The target is a SnoaL-like domain-containing protein from Euzebya.

Target sequence: MPDSPASEPRPTNPRATVEAYFAAVNARDFDALAALFAEDATFSPVGSRDRQGRADIAAYYPPLLAGFERGTDTPTRISVADRVVTVEIGFEGRTVGGADIAFDAVDVFDIDEDGHIARLSLWYDTRDVARQVRAANG

Starting minibinder sequence: MIDISDALGDPMLAIALADAITTDDKEIIKKNIKIVKMYIDYYKKHADDDDPDDVSTYEVLKEVYPYLVKKLNQ

Modelled complex:
Amino acid sequence: MPDSPASEPRPTNPRATVEAYFAAVNARDFDALAALFAEDATFSPVGSRDRQGRADIAAYYPPLLAGFERGTDTPTRISVADRVVTVEIGFEGRTVGGADIAFDAVDVFDIDEDGHIARLSLWYDTRDVARQVRAANG
Amino acid sequence: MIDISDALGDPMLAIALADAITTDDKEIIKKNIKIVKMYIDYYKKHADDDDPDDVSTYEVLKEVYPYLVKKLNQ
Repeated sequence: MPDSPASEPRPTNPRATVEAYFAAVNARDFDALAALFAEDATFSPVGSRDRQGRADIAAYYPPLLAGFERGTDTPTRISVADRVVTVEIGFEGRTVGGADIAFDAVDVFDIDEDGHIARLSLWYDTRDVARQVRAANG
Repeated sequence: MIDISDALGDPMLAIALADAITTDDKEIIKKNIKIVKMYIDYYKKHADDDDPDDVSTYEVLKEVYPYLVKKLNQ
């Protein structure tokens, strides 16, 4: 009986993983999003505590995104250095209360050898975003 | 007006709470009750009990939920 080839390995290209991340977030595909993180990944959003582990990280996104009637992260520049991917992002969205929110952000991804996100940090001006919500509700 | 300042340990949550408490539109209040419940369920399971920001955030969420329910029924 001839050997079947082992299943094709997942793409381990760091850029491909990051592109899949934005596709999953923008589609609100939380199962796909969770699968992209390493089991022991670290998530470091600016202004908030670090989160550890796939389960905590994946659970963070559904309530966050539920607060937006619509929201899109658009990568505007992607830089790859070995297995670190840095992405400049334009976010645009509208809260369920009708506030239009737009801001620039930077995400930094460390991609492990299996092609999973081992570390993700998010950077943006938290005060600017808070001012936008306050202005829209005022 | 309910005070949400103790939930500042997560800027995106602070934005969501500010959005939730400032409307009188009952359909939007209904949506925000569901969203706040999702946050309560998240923190109930994932909060770090030794992190004072998580503790205070969870307490704020438990106050915001009945505030919104009361507002919906007035």

However believable they seem, all structures and binding outcomes here are computed predictions, not measurements.

Trial 1. In the binder's first helix, Asp19 hydrogen-bonds to target Thr95 and the Gly97 backbone; in its second, Ile28 rests against that glycine. What do p.Asp19Trp and p.Ile28Phe do?

Result: Predicted affinity is much lower, and the starting design remains the baseline. No reliable complex emerges, perhaps because tryptophan cannot accept the hydrogen bonds that aspartate can.

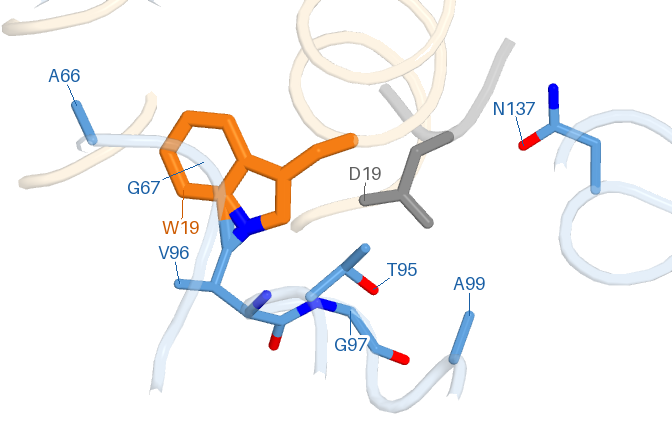
p.Asp19Trp near target Thr95 and Gly97, with the old side chain gray, the new orange and target residues blue. Only one of the repeated predictions is pictured each time, with dashes for its possible hydrogen bonds; the text counts only contacts that most of the models share.

Trial 2. Binder loop residue Leu8 grazes target Gly47, while binder Asp19 bonds to target Thr95 and Gly97. How do p.Leu8Val and p.Asp19Glu fare?

Result: The pair is predicted to improve binding and joins the baseline. Val8 makes no lasting contact. Glu19 hydrogen-bonds to target Thr95 and Asn137 and touches Gly97 and Val133, suggesting that the longer acid usefully bridges two parts of the target.

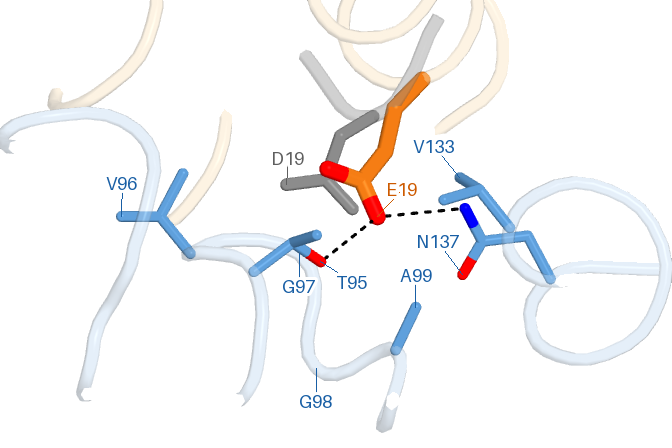
p.Asp19Glu with target Thr95, Val133 and Asn137.

Trial 3. Binder loop residue Asp10 hydrogen-bonds to target Ser48, and binder Glu19 to target Thr95 and Asn137. What follows from p.Asp10His and p.Glu19Phe?

Result: This variant is far less likely to bind, by the model, and its placement is uncertain. Removing both carboxylates probably disrupts polar anchoring.

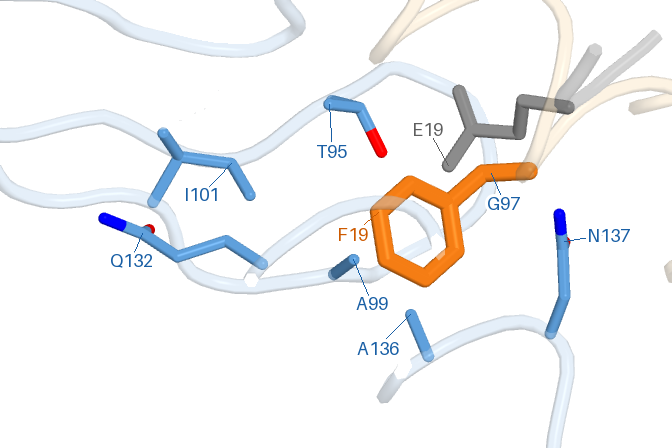
p.Glu19Phe with target Thr95 and Asn137.

Trial 4. The binder's Lys31, in helix 2, touches target Val96; its Asp54, in helix 3, forms a salt bridge with target Arg49. What about p.Lys31Glu with p.Asp54Asn?

Result: Predicted affinity is far lower, with no dependable docking. Neutralizing the salt bridge's acid may contribute, as may reversing the lysine's charge.

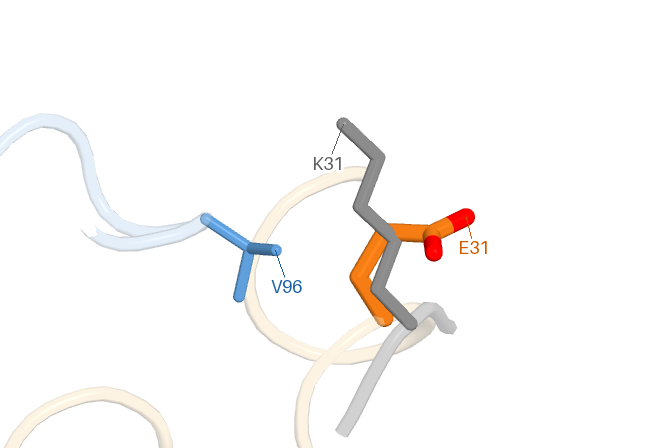
p.Lys31Glu beside target Val96.

Trial 5. Binder loop residue Gly9 skims target Gly47, Ser48 and Arg49. In binder helix 2, Tyr42 hydrogen-bonds to target Arg49, Arg51 and Asp56. How do p.Gly9Tyr and p.Tyr42Leu compare?

Result: They are predicted to impair binding severely. Tyr9 only brushes target Gly47, and Leu42 target Ala59 and Pro63. Leucine lacks tyrosine's hydroxyl and reach, a likely cost.

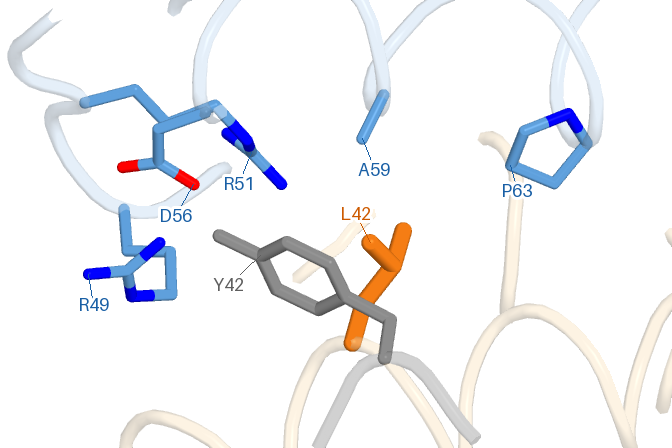
p.Tyr42Leu with target Arg49, Arg51 and Asp56.

Trial 6. Met38 and Tyr39 of binder helix 2 both lie against target Pro63, with the methionine also reaching target Pro62. What happens with p.Met38Asp and p.Tyr39Arg?

Result: By the model, binding is much less likely, and no trustworthy arrangement appears. Charged groups presumably suit these nonpolar proline rings poorly.

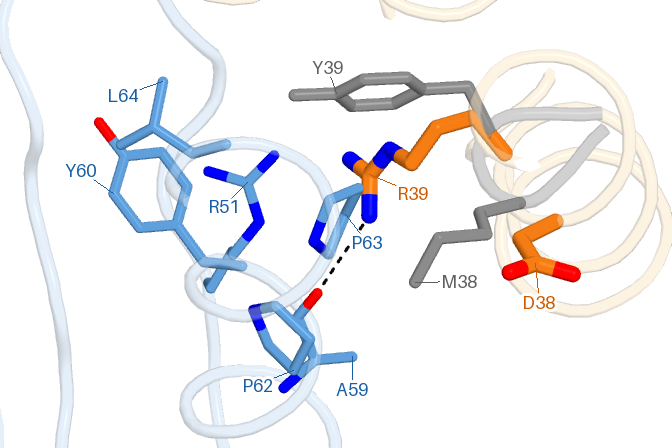
p.Met38Asp and p.Tyr39Arg near target Pro62 and Pro63.

Trial 7. Met12 in binder helix 1 nestles against target Leu64, Phe68 and Tyr124, while binder Asp54 pairs with target Arg49. What do p.Met12Ile and p.Asp54Glu change?

Result: Predicted affinity is lower. Ile12 retains only target Leu64, and Glu54 has no stable partner. Despite the similar chemistry, side-chain shape and length seem to matter.

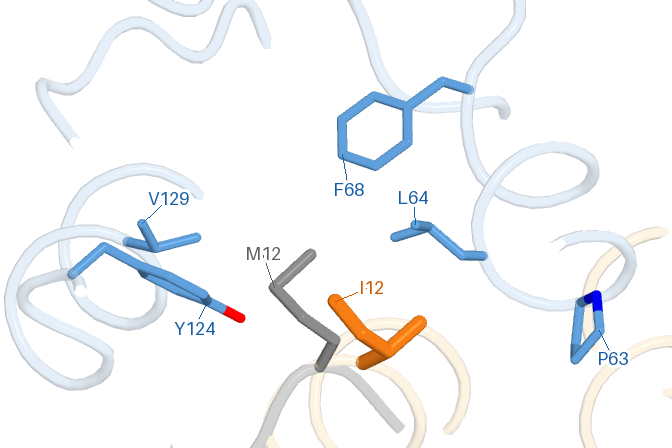
p.Met12Ile with target Leu64, Phe68 and Tyr124.

Trial 8. Binder Glu19 bonds to target Thr95 and Asn137, and binder Tyr42 to target Arg49, Arg51 and Asp56. How do p.Glu19Val and p.Tyr42His perform?

Result: The replacements are predicted to impair binding greatly, leaving the complex unresolved. Valine's side chain cannot hydrogen-bond, and histidine may be too short to stand in for tyrosine.

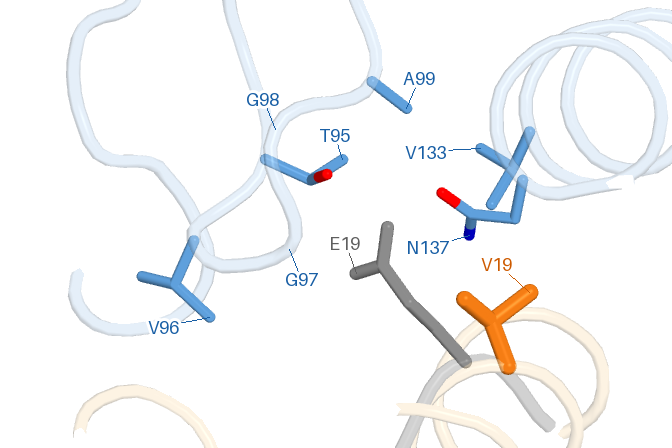
p.Glu19Val overlaid on the baseline pose, near target Thr95 and Asn137.

Trial 9. Starting from those same hydrogen bonds, what if p.Glu19Val accompanies p.Tyr42Gln?

Result: Predicted affinity is again much lower, without a credible binding geometry. The shared valine is a suspect, though neither trial isolates it.

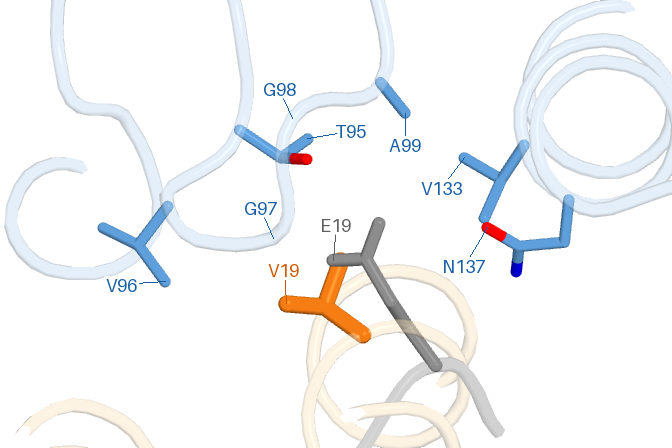
p.Glu19Val with target Thr95, Val133 and Asn137.

Trial 10. Binder Asp10 bonds to target Ser48, and binder Ile28 touches target Gly97. What comes of p.Asp10Leu and p.Ile28Met?

Result: The model finds this design far less likely to bind and cannot place it reliably. Losing the hydrogen bond to serine is one possible cause.

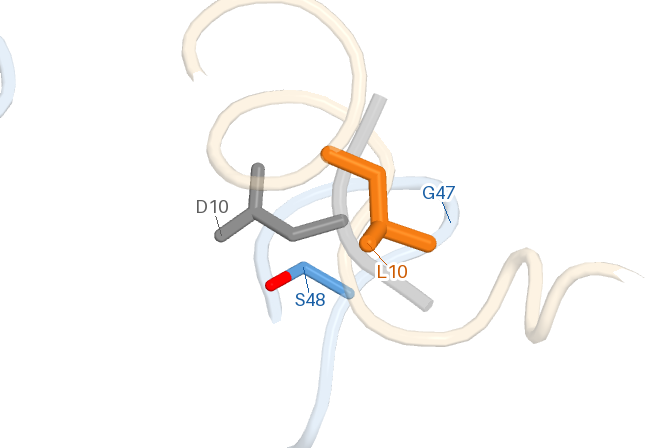
p.Asp10Leu overlaid on the baseline pose, beside target Gly47 and Ser48.

Trial 11. Binder Met38 covers target Pro62 and Pro63, and binder Asp54 pairs with target Arg49. What is the effect of p.Met38Lys and p.Asp54Pro?

Result: They are predicted to impair binding sharply, and no clear pose emerges. Lysine brings charge to a nonpolar patch, while proline removes the acid and may distort helix 3; either could be responsible.

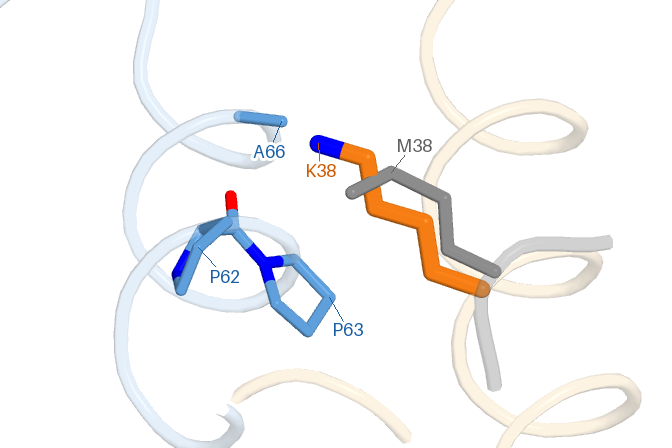
p.Met38Lys overlaid on the baseline pose, near target Pro62 and Pro63.

Trial 12. Binder Glu19 links target Thr95 and Asn137, while Asn32 in binder helix 2 hardly meets target Val96. Where do p.Glu19Leu and p.Asn32Gly lead?

Result: Predicted affinity is far lower, and the contacts are uncertain. Leucine cannot supply glutamate's hydrogen bonds, and glycine may loosen the helix.

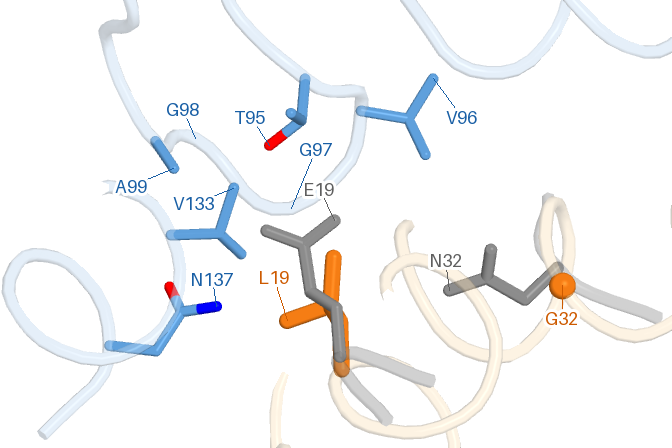
p.Glu19Leu and p.Asn32Gly overlaid on the baseline pose, near target Thr95, Val96 and Asn137.

Trial 13. Pro11 in binder helix 1 touches target Gly47, Ser48 and Thr126; binder Tyr39 touches target Pro63. How do p.Pro11Val and p.Tyr39Phe fare?

Result: Binding is much less likely, by the model. Val11 loses target Ser48 but adds a backbone hydrogen bond with Gly47, and Phe39 keeps target Pro63. These local contacts hardly explain the drop, although binder Met12 also loses target Tyr124, and binder Ile15 loses target Val129 and Ala130.

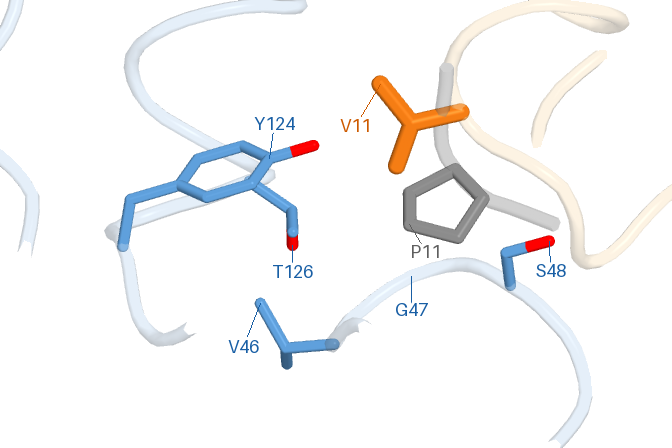
p.Pro11Val with target Gly47, Ser48 and Thr126.

Trial 14. Binder Tyr42 and Asp54 both engage target Arg49, and the tyrosine also bonds to target Arg51 and Asp56. What about p.Tyr42Gln with p.Asp54Tyr?

Result: The pair is predicted to impair binding. Gln42 touches target Ala59 and bonds to its backbone, while Tyr54 finds no consistent partner. Giving up the charged patch probably costs more than this bond returns.

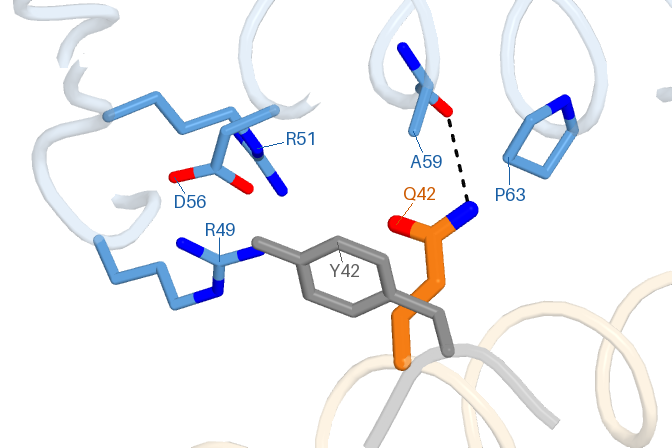
p.Tyr42Gln with target Arg51, Asp56 and Ala59.

Trial 15. Ala18 in binder helix 1 has no regular target contact, and binder Ile28 lies against target Gly97. What do p.Ala18Ser and p.Ile28Arg do?

Result: Predicted affinity is higher, and both replacements enter the baseline. Ser18 stays unengaged. Arg28 keeps the contact with target Gly97 and adds a hydrogen bond to its backbone, plausibly because a long donor suits this loop. Binder Asp10 also regains a bond to target Tyr60.

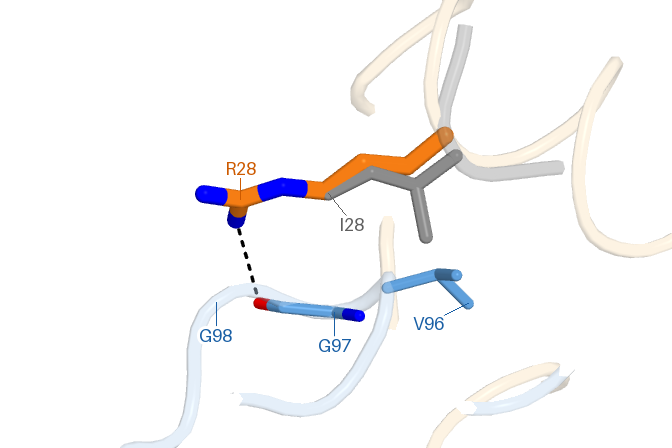
p.Ile28Arg beside target Val96, Gly97 and Gly98.

Trial 16. Ile35 in binder helix 2 sits against target Ala66 and Val96, and binder Asp54 pairs with target Arg49. What follows from p.Ile35Leu and p.Asp54Gln?

Result: This variant is far less likely to bind, by the model, which offers no convincing complex. Altered branching may spoil the fit, and glutamine cannot form a salt bridge.

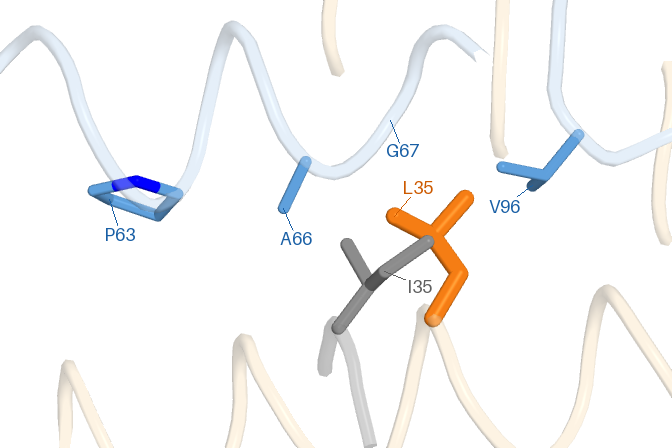
p.Ile35Leu with target Ala66 and Val96.

Trial 17. Binder Asp10 now hydrogen-bonds to target Ser48 and Tyr60, and binder Tyr42 to target Arg51 and Asp56. How do p.Asp10Gly and p.Tyr42Trp compare?

Result: Predicted affinity is much lower, with no settled orientation. Glycine has no side chain to bond with, and tryptophan lacks the hydroxyl, so both polar anchors may be lost.

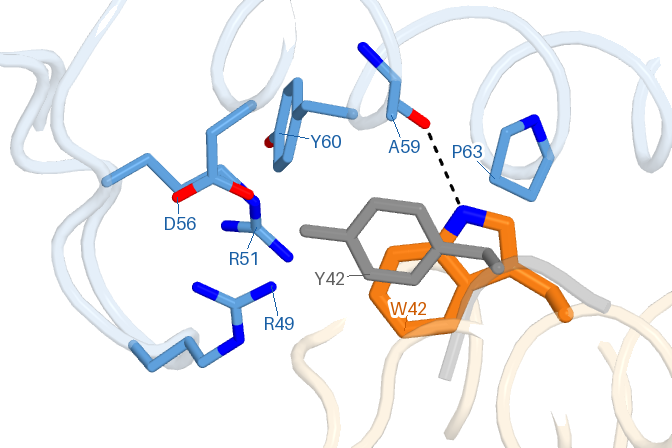
p.Tyr42Trp with target Arg51, Asp56 and Tyr60.

Trial 18. Binder loop residue Ile4 makes no persistent target contact, while binder Tyr39 rests on target Pro63. What happens with p.Ile4Leu and p.Tyr39Trp?

Result: Together they are predicted to improve binding, and both are kept. Leu4 remains without a partner, but Trp39 spans target Tyr60, Pro63 and Leu64, its larger ring probably burying more nonpolar surface. Binder Met1 also gains contact with target Val133, Arg134 and Asn137.

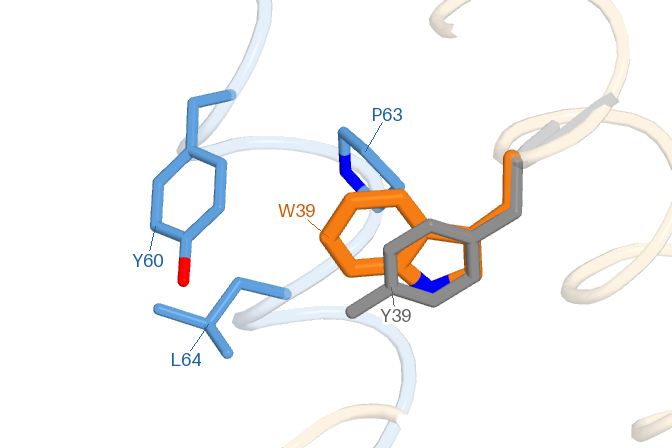
p.Tyr39Trp with target Tyr60, Pro63 and Leu64.

This last baseline is the best design overall, with far higher predicted affinity than the start. It carries p.Ile4Leu, p.Leu8Val, p.Ala18Ser, p.Asp19Glu, p.Ile28Arg and p.Tyr39Trp.

Final sequence: MIDLSDAVGDPMLAIALSEAITTDDKERIKKNIKIVKMWIDYYKKHADDDDPDDVSTYEVLKEVYPYLVKKLNQ

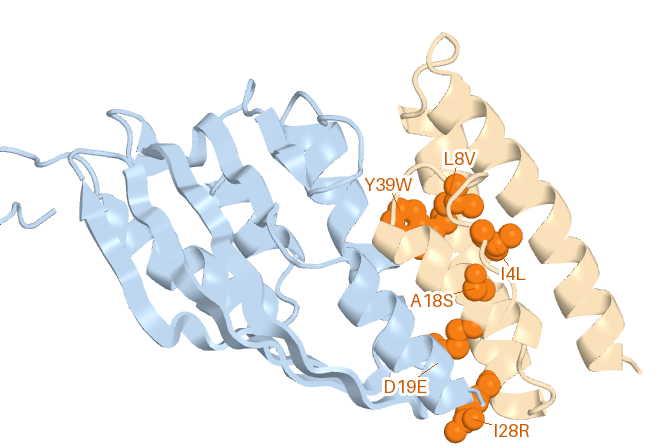
The final complex, with the target pale blue, the binder pale orange and side chains that differ from the start as orange spheres.

The predictions favor a nonpolar center surrounded by polar anchors, although paired replacements leave each residue's share an inference. In the center, they favor a large aromatic at binder position 39 over target Tyr60, Pro63 and Leu64. Nonpolar binder residues accompany it: Ile35 and Met38 around target Ala66, and Pro11, Met12 and Ile15 along the target stretch from Tyr124 to Val133.

Among the anchors, they favor binder Glu19 for target Thr95 and Asn137, binder Arg28 for the target Gly97 backbone, and binder Asp10 for target Ser48 and Tyr60. The target's charged patch is best matched by binder Tyr42, whose hydroxyl can serve target Arg51 and Asp56, and by a short acid at binder position 54 for target Arg49.

They disfavor designs with hydrophobic residues at binder positions 10 or 19, charges facing target Pro62 and Pro63, or substitutes for binder Tyr42 and Asp54, even chemically similar ones.